User: The target is a MecI family transcriptional regulator from Bacteroidota, possibly a single domain of it.

Target sequence: MKELTKAEEQIMQVLWKLKKGFLKDIVNAMPDPKPAYPTVSTVIRVMVNKKFVGYNTYGKVNEYFPLIRKEDYFKTQMKSMLTSFFGSSWQGFATFFSNSDLSIKELEAIKAQIDKEIKKQKS

Starting minibinder: SSEERMAFGVAIIMLLGALLAGPEARKKRKMARRFMDRYRDYFSEEEWRLLERMDDEAAEEIRRRQ

The two are predicted to dock like this:
Amino acid sequence: MKELTKAEEQIMQVLWKLKKGFLKDIVNAMPDPKPAYPTVSTVIRVMVNKKFVGYNTYGKVNEYFPLIRKEDYFKTQMKSMLTSFFGSSWQGFATFFSNSDLSIKELEAIKAQIDKEIKKQKS
Amino acid sequence: SSEERMAFGVAIIMLLGALLAGPEARKKRKMARRFMDRYRDYFSEEEWRLLERMDDEAAEEIRRRQ
Repeated sequence: MKELTKAEEQIMQVLWKLKKGFLKDIVNAMPDPKPAYPTVSTVIRVMVNKKFVGYNTYGKVNEYFPLIRKEDYFKTQMKSMLTSFFGSSWQGFATFFSNSDLSIKELEAIKAQIDKEIKKQKS
Repeated sequence: SSEERMAFGVAIIMLLGALLAGPEARKKRKMARRFMDRYRDYFSEEEWRLLERMDDEAAEEIRRRQ
């Protein structure tokens, strides 16, 4: 999955919230200062070409919607960051972790287990 | 949310990984800190306090090795 630029990410966040929208809806939902309509339209066109965004045409206007789910994109980004951080030796653990739905208590338990393993390596 | 939990987990793993990094620990801690700052809004106050404690522990461990 290709990485979103900062501008593309702003638009995707808006579309994930709206579920679908015309250009006016998207610009109105963007944070202030709001970008110009042509600027947003140009970026959306790129996102359509990248297959991040689809559209339906109603007369002379398009209604845009996301083609990728927010959770799937986020998981891919987190997995990529962990892989870069740990390299191949931690790939299995990083992949397992990024696919898991863990609570604070479960993460604290993982921390405790890793601390235990660190002590074993030092002894 | 699911995204918030994933971000918290990634931060935990990065900070623990920095402790394990040996000679790369300073570099790995900087990466973990950058991640925490980038995703600050994804963390609750409780989660943030834990992350800051872990970062402090990593910093002290790195200093001790010098």

Model: Every structure and outcome here is a computed prediction, unconfirmed by experiment.

User: The first trial is Ala18Phe/Glu46Trp, in binder helices 1 and 3. The starting design has no reliable placement, so neither residue has known partners. Would the variant outcompete it?

Model: No, it is predicted to lose. It also lacks a credible binding mode, so contacts cannot explain the decline. The starting design remains the incumbent.

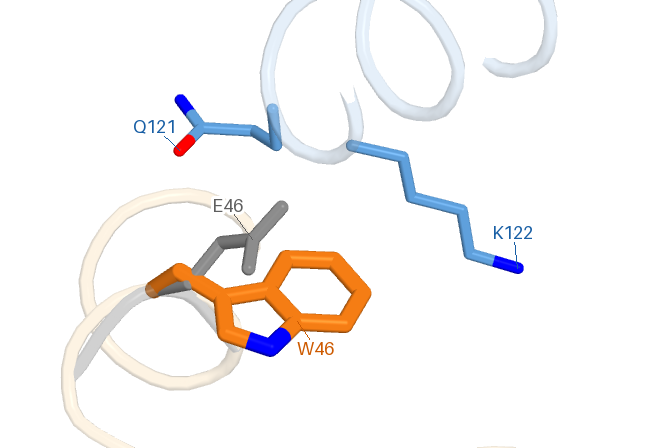
Glu46Trp near target Gln121 and Lys122, with the old side chain gray, the new one orange and target residues blue. The close-ups each come from a single predicted structure, whose polar contacts are dashed; a bond that most other predictions lack is treated as absent in the text.

User: Tighter or looser binding after Ala7Leu/Met31Tyr? These sit in helices 1 and 2, again without assignable contacts.

Model: Tighter, by prediction, and this becomes the incumbent. A defined complex emerges, with Leu7 grazing target Met78 and Tyr31 resting against target Phe85. Added nonpolar contact probably helps seat the helices, though neither substitution can be credited alone.

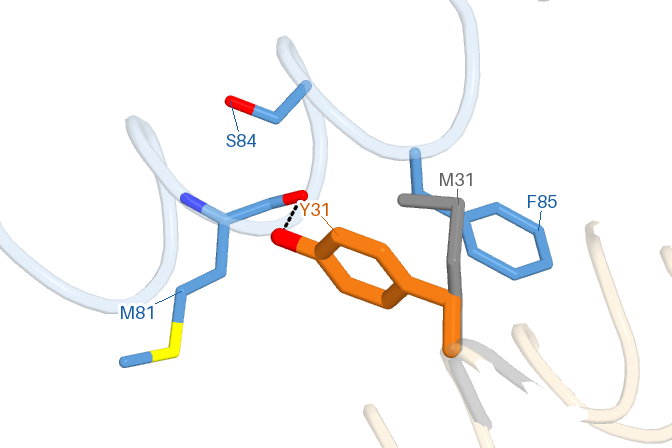
Met31Tyr beside target Met81, Ser84 and Phe85.

User: What does Leu7Ile/Ile12Tyr/Glu46Arg do to affinity? Leu7 only grazes target Met78, while Ile12 and Glu46 have no consistent partners.

Model: It raises predicted affinity greatly, and all three carry forward. Ile7 lies against target Phe74 and Met78, Tyr12 meets target Leu107 and Lys111, and Arg46 brushes target Ile104. Helix 1 now engages two hydrophobic stretches of the target, which plausibly anchors it, but the individual contributions are unresolved.

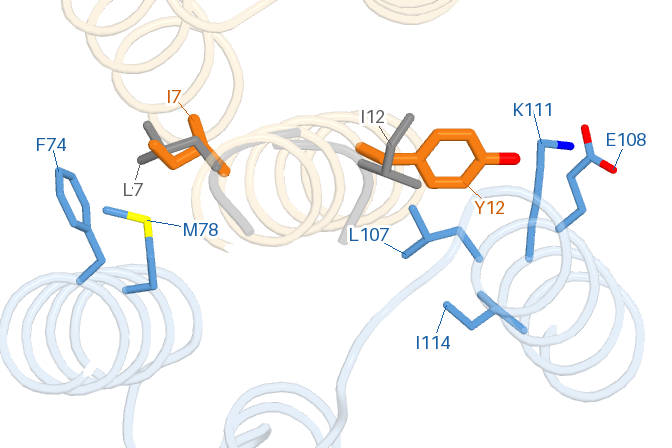
Leu7Ile and Ile12Tyr with target Phe74, Met78, Leu107 and Lys111.

User: Would you keep Gly9Lys/Tyr42Phe or drop it? Gly9, in helix 1, skims target Leu102 and Leu107. Tyr42, in helix 2, hydrogen-bonds to target Glu9 and Gln13 and leans on Glu9 and Phe74.

Model: Drop it; predicted binding suffers. Lys9 contacts target Phe97, Leu102 and Leu107 and hydrogen-bonds to the backbone of Ser100 and Leu102, while binder Glu57 gains a salt bridge to target Lys111. However, Phe42 retains only target Phe74, and binder Glu3 approaches the like-charged target Glu71. Losing the tyrosine's hydrogen bonds may outweigh the gains.

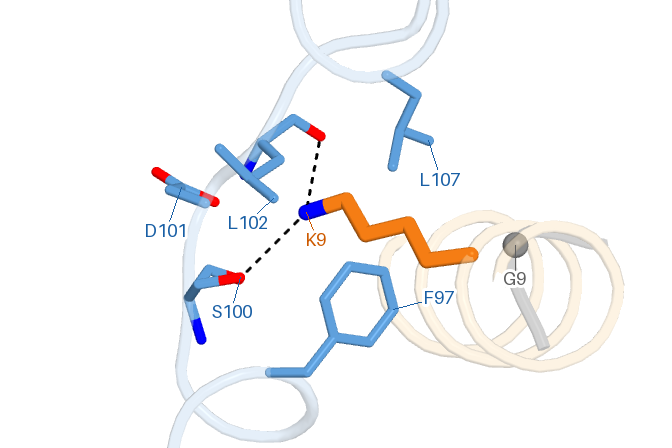
Gly9Lys among target Phe97, Ser100, Leu102 and Leu107.

User: Would Met6Thr/Trp48Phe be a gain or a loss? Met6 nestles against target Phe74, Lys75 and Met78; Trp48, in helix 3, has no regular target contact.

Model: A large predicted loss, leaving the binder without a dependable placement. Threonine is probably too short and polar to replace methionine there, and shrinking Trp48 could disturb the binder's own fold.

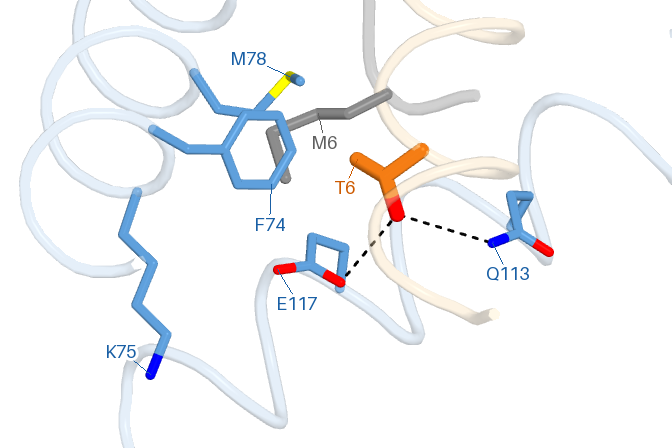
Met6Thr with target Phe74, Lys75 and Met78.

User: Suppose Arg5Lys/Phe8Asp/Ile13Phe goes into helix 1. Arg5 forms a salt bridge with target Asp101, Phe8 touches target Leu107, and Ile13 meets target Phe86, Phe97 and Leu107. What happens to binding?

Model: Predicted binding decreases sharply, and the docking becomes uncertain. Lysine preserves the charge, but aspartate puts a carboxylate beside a leucine, and a ring at position 13 may crowd its hydrophobic neighbors.

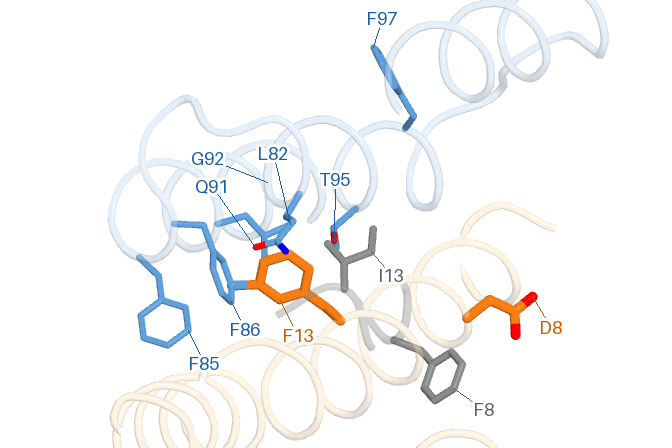
Ile13Phe and Phe8Asp, with target residues including Leu82, Phe85, Phe86 and Phe97.

User: Would Glu3Arg/Phe8Arg/Ala32Phe outcompete the incumbent? Glu3 pairs with target Lys70 and touches Phe74, Phe8 lies on target Leu107, and Ala32, in helix 2, grazes target Phe85.

Model: No, it is expected to lose heavily, with no trustworthy complex. Reversing the charge at position 3 would replace attraction to target Lys70 with repulsion. Position 8 again trades a hydrophobic ring for a charge, and Phe32 may be too bulky.

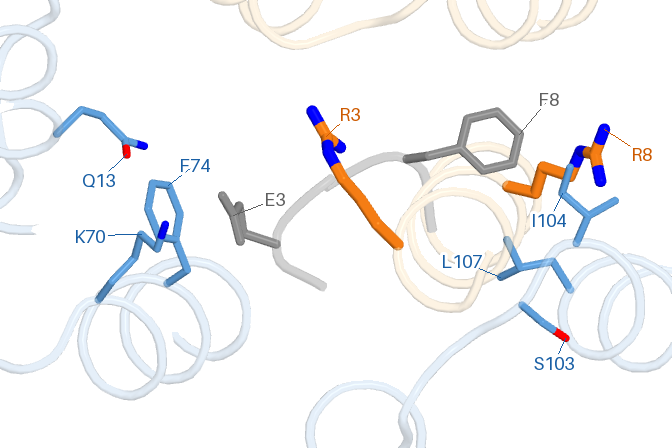
Glu3Arg and Phe8Arg, overlaid on the incumbent's pose, near target Lys70, Phe74, Ile104 and Leu107.

User: Tighter or looser after Leu16Phe/Phe35Leu/Arg46Ala? Leu16 rests on target Lys111, Phe35 in helix 2 covers target Met78 and Met81, and Arg46 just reaches target Ile104.

Model: Much looser in the prediction, with no settled binding mode. Methionine side chains pack well against aromatic rings, so losing Phe35 is a plausible cause, though the other substitutions may contribute.

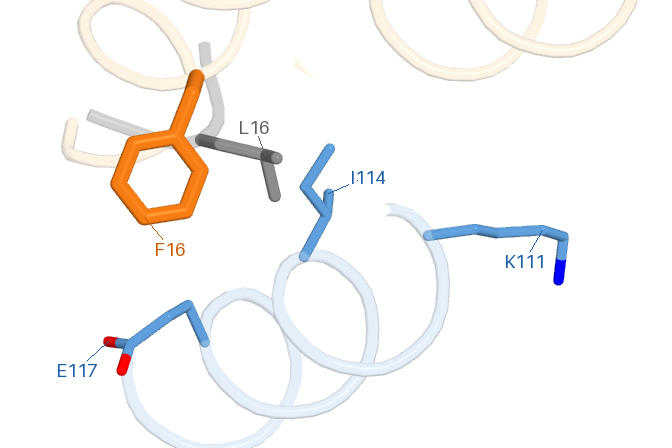
Leu16Phe near target Lys111, Ile114 and Glu117.

User: What does Leu20Ala/Phe35Tyr do to affinity? Leu20, late in helix 1, contacts target Ile114 and Ile118, and Phe35 sits on target Met78 and Met81.

Model: It reduces predicted affinity severely, and the binder's position becomes unclear. Alanine probably cannot reach the isoleucines, while tyrosine brings a hydroxyl into a nonpolar contact. Either could be responsible.

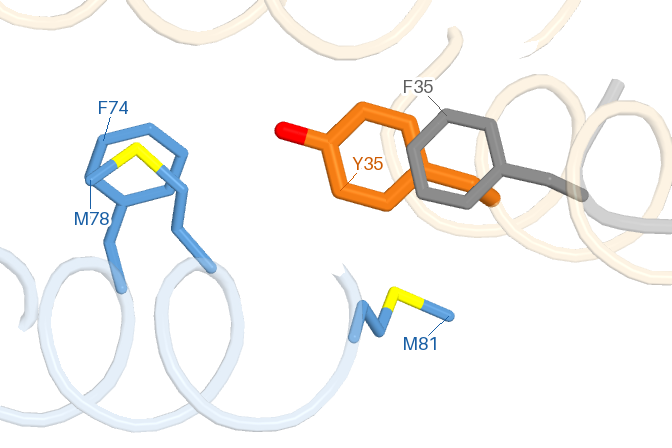
Phe35Tyr beside target Phe74, Met78 and Met81.

User: Keep or drop Phe8Val/Leu20Thr? Phe8 touches target Leu107, and Leu20 the target's Ile114 and Ile118.

Model: Drop it; modelled binding suffers badly and no convincing complex remains. Both replacements are smaller and branch close to the backbone, which helices tolerate less well. They may weaken helix 1 as well as its hydrophobic contacts.

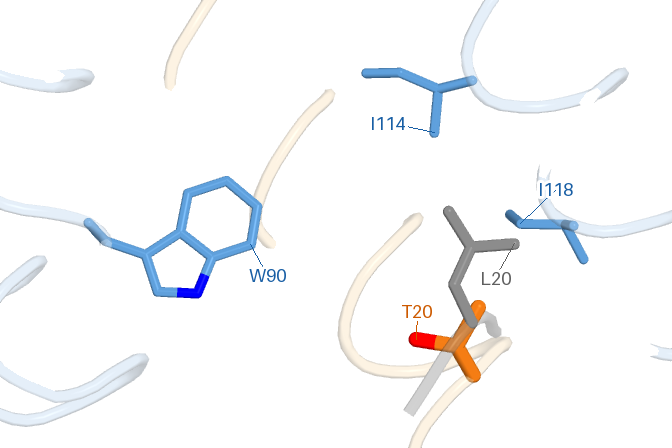
Leu20Thr near target Trp90, Ile114 and Ile118.

User: Is Met14Arg/Arg38Lys a gain or a loss? Met14 lies against target Met81 and Phe85. Arg38, in helix 2, forms a salt bridge with target Glu9, hydrogen-bonds to the Leu4 backbone and touches Lys6.

Model: A major computed loss, with the docking unresolved. Arg14 would bring charge into a hydrophobic patch. Lys38 stays positive but lacks arginine's broad guanidinium group, which may be needed to reach both polar partners.

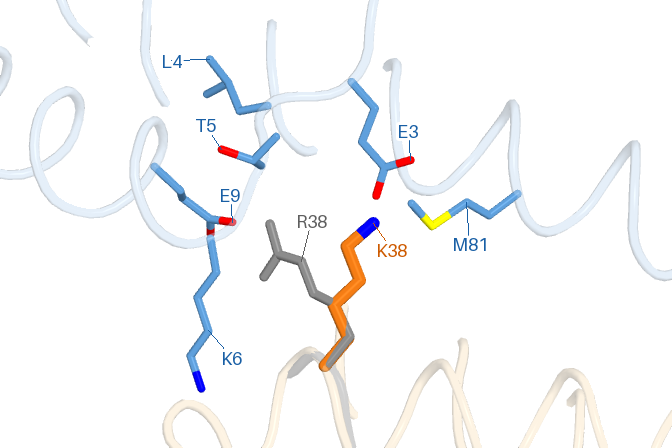
Arg38Lys, overlaid on the incumbent's pose, with target Leu4, Lys6 and Glu9.

User: What happens with Met6Gln/Tyr12Lys/Ala58Leu? Met6 contacts target Phe74, Lys75 and Met78, Tyr12 contacts target Leu107 and Lys111, and Ala58, in helix 3, has no steady partner.

Model: Predicted binding falls steeply, and the model cannot place the binder reliably. Glutamine is about methionine's size but polar, so size alone may not suffice at position 6. Lys12 could also repel target Lys111.

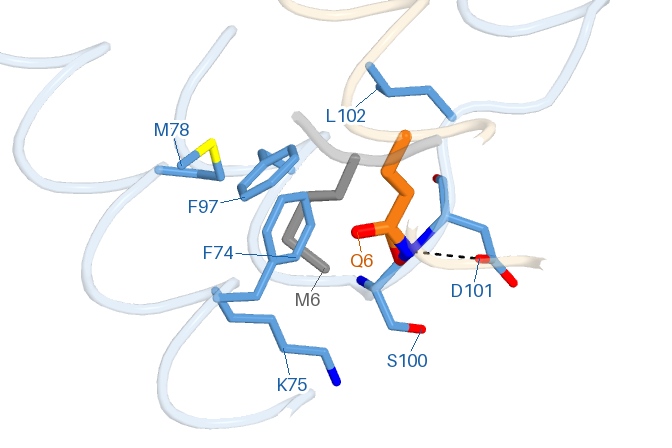
Met6Gln with target Phe74, Lys75, Met78 and Leu102.

User: Would Met6Thr/Tyr12Gln outcompete the incumbent? It replaces the same methionine by target Phe74, Lys75 and Met78, and the same tyrosine by target Leu107 and Lys111.

Model: No, it is predicted to trail far behind, without a defined binding mode. Glutamine adds no charge, so repulsion at position 12 cannot explain this loss. Reduced nonpolar surface at these positions would fit both this trial and the previous one.

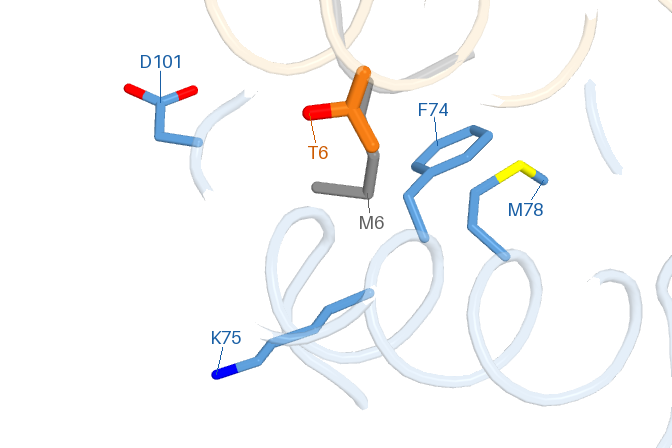
Met6Thr, overlaid on the incumbent's pose, near target Phe74, Lys75 and Met78.

User: Tighter or looser after Val10Ala/Arg38Lys? Val10 touches target Met78 and Leu82, and Arg38 engages target Leu4, Lys6 and Glu9.

Model: Far looser, as modelled, and the placement is again doubtful. Alanine may leave a gap in the hydrophobic interface. Both variants carrying Arg38Lys fare badly, but each also removes a nonpolar contact, so the lysine's own cost is unknown.

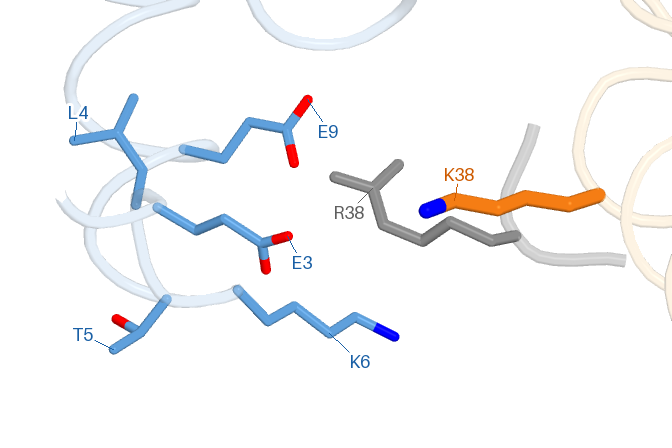
Arg38Lys beside target Leu4, Lys6 and Glu9.

User: What does Tyr31Gln/Met54Arg do to affinity? Tyr31 rests on target Phe85, while Met54, in helix 3, makes no lasting target contact.

Model: It raises predicted affinity, giving a new incumbent. Gln31 still meets target Phe85, so that contact apparently needs no ring, and Arg54 has no steady partner. Binder Ile13 gains target Lys111 and Leu20 gains target Glu117, while Tyr12 loses target Leu107. Helix 1 may sit better, but the contacts offer no clear explanation.

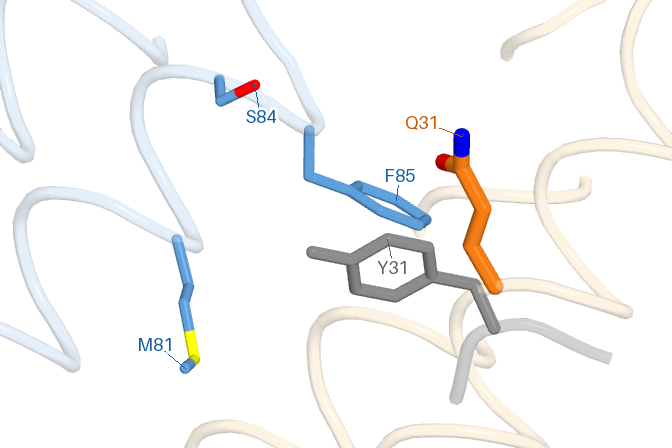
Tyr31Gln beside target Met81, Ser84 and Phe85.

User: Keep or drop Leu19Lys/Tyr42Phe? Leu19 touches target Ile118. Tyr42 hydrogen-bonds to target Glu9 and Gln13 and leans on Glu9 and Phe74.

Model: Drop it; predicted binding weakens. Lys19 keeps target Ile118 and adds a salt bridge to Asp115. Phe42 still touches target Glu9 and Phe74 but cannot form the hydrogen bonds, and binder Ile13 loses target Leu82 and Lys111. Both Tyr42Phe variants decline despite new polar contacts elsewhere, suggesting that the hydroxyl matters.

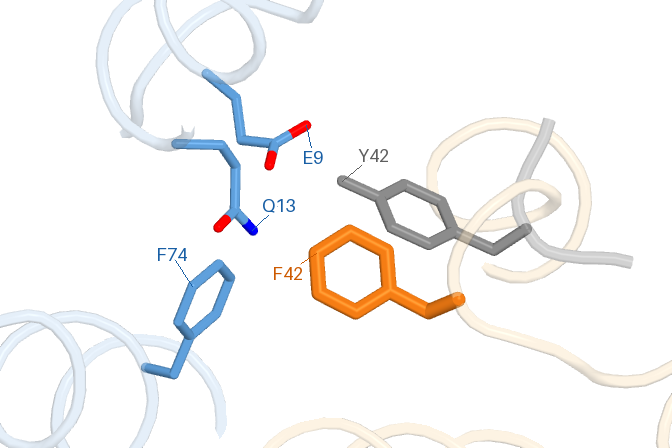
Tyr42Phe with target Glu9, Gln13 and Phe74.

User: Gain or loss for Glu3Ser/Ile13Leu? Glu3 now touches target Lys70 and Phe74, and Ile13 sits among target Leu82, Phe86, Leu107, Ile110 and Lys111.

Model: A predicted loss. Ser3 retains only target Phe74. Leu13 keeps target Phe86 and Leu107 but trades its other partners for Phe93, Phe97 and Leu102. Further along, binder Leu19 loses target Ile118 and Leu20 loses target Glu117. The different branching may reseat helix 1, or the missing charge near target Lys70 may be the cost.

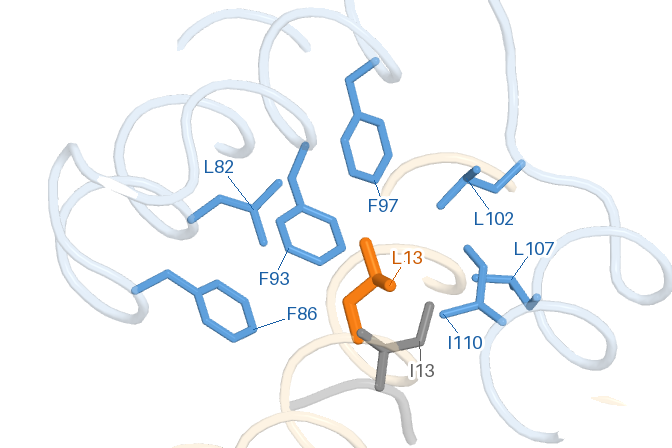
Ile13Leu among target Leu82, Phe86, Phe93, Phe97 and Leu107.

User: Suppose Met14Val/Tyr39Lys is introduced. Met14 contacts target Met81 and Phe85, and Tyr39, in helix 2, target Met78 and Met81. What happens to binding?

Model: It is predicted to decrease greatly, leaving no reliable arrangement. Valine has less reach than methionine, and lysine replaces a ring with a charged chain. Together they probably strip hydrophobic cover from target Met81.

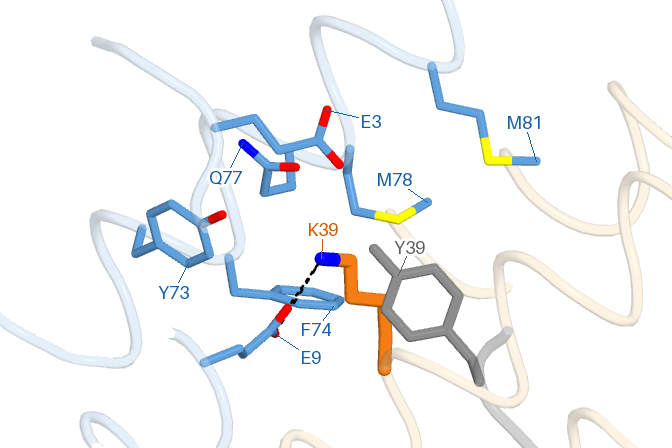
Tyr39Lys near target Phe74, Met78 and Met81.

User: Would Arg5Ile/Gly17Phe outcompete the incumbent? Arg5 now lies against target Ile104, and Gly17, in helix 1, lightly touches target Phe85, Phe86 and Ile114.

Model: No, it is predicted to lose by a wide margin, and the binder shifts. Phe17 meets target Phe85, Phe86 and Phe96, while Ile5 skims target Gln113 and Lys116. Binder Met6, Tyr12 and Ile13 lose target Leu102, Lys111 and Leu82, respectively. Glycine may permit a close approach that a ring prevents, though Arg5Ile could share the blame.

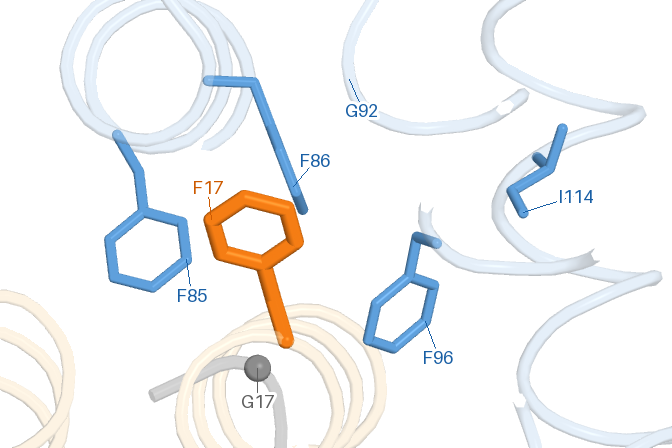
Gly17Phe with target Phe85, Phe86, Phe96 and Ile114.

User: Which design comes out best overall?

Model: The incumbent from the Tyr31Gln/Met54Arg trial. It differs from the start by Ala7Ile/Ile12Tyr/Met31Gln/Glu46Arg/Met54Arg and is predicted to bind far better, through a confidently modelled interface.

Final sequence: SSEERMIFGVAYIMLLGALLAGPEARKKRKQARRFMDRYRDYFSEREWRLLERRDDEAAEEIRRRQ

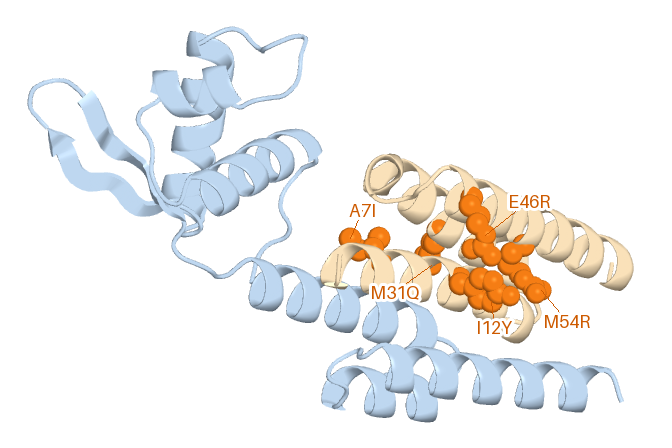
The final complex, with the target pale blue, the binder pale orange and side chains that differ from the start as orange spheres.

User: What does this target want from a binder?

Model: The predictions favor a hydrophobic face on helix 1, although every trial combines substitutions, so preferences at single positions are inferences. Binder Met6, Ile7, Val10 and Met14 cover the target stretch from Phe74 to Phe85. Tyr12, Ile13, Leu16, Leu19 and Leu20 engage the stretch from Leu107 to Ile118, with Ile13 also reaching target Leu82 and Phe86. Position 8 seems to suit a large nonpolar side chain, and position 17 a very small residue.

On helix 2, they favor aromatic Phe35 and Tyr39 over target Met78 and Met81, while glutamine serves at position 31 beside target Phe85. Binder Arg38 and Tyr42 supply polar anchors, the arginine to target Glu9 and the Leu4 backbone, and the tyrosine hydroxyl to target Glu9 and Gln13.

The models disfavor shortening the hydrophobic side chains or making them polar, adding bulk at binder positions 13 and 17, placing positive charge near target Lys70, and giving up Tyr42's hydrogen bonds for a salt bridge elsewhere.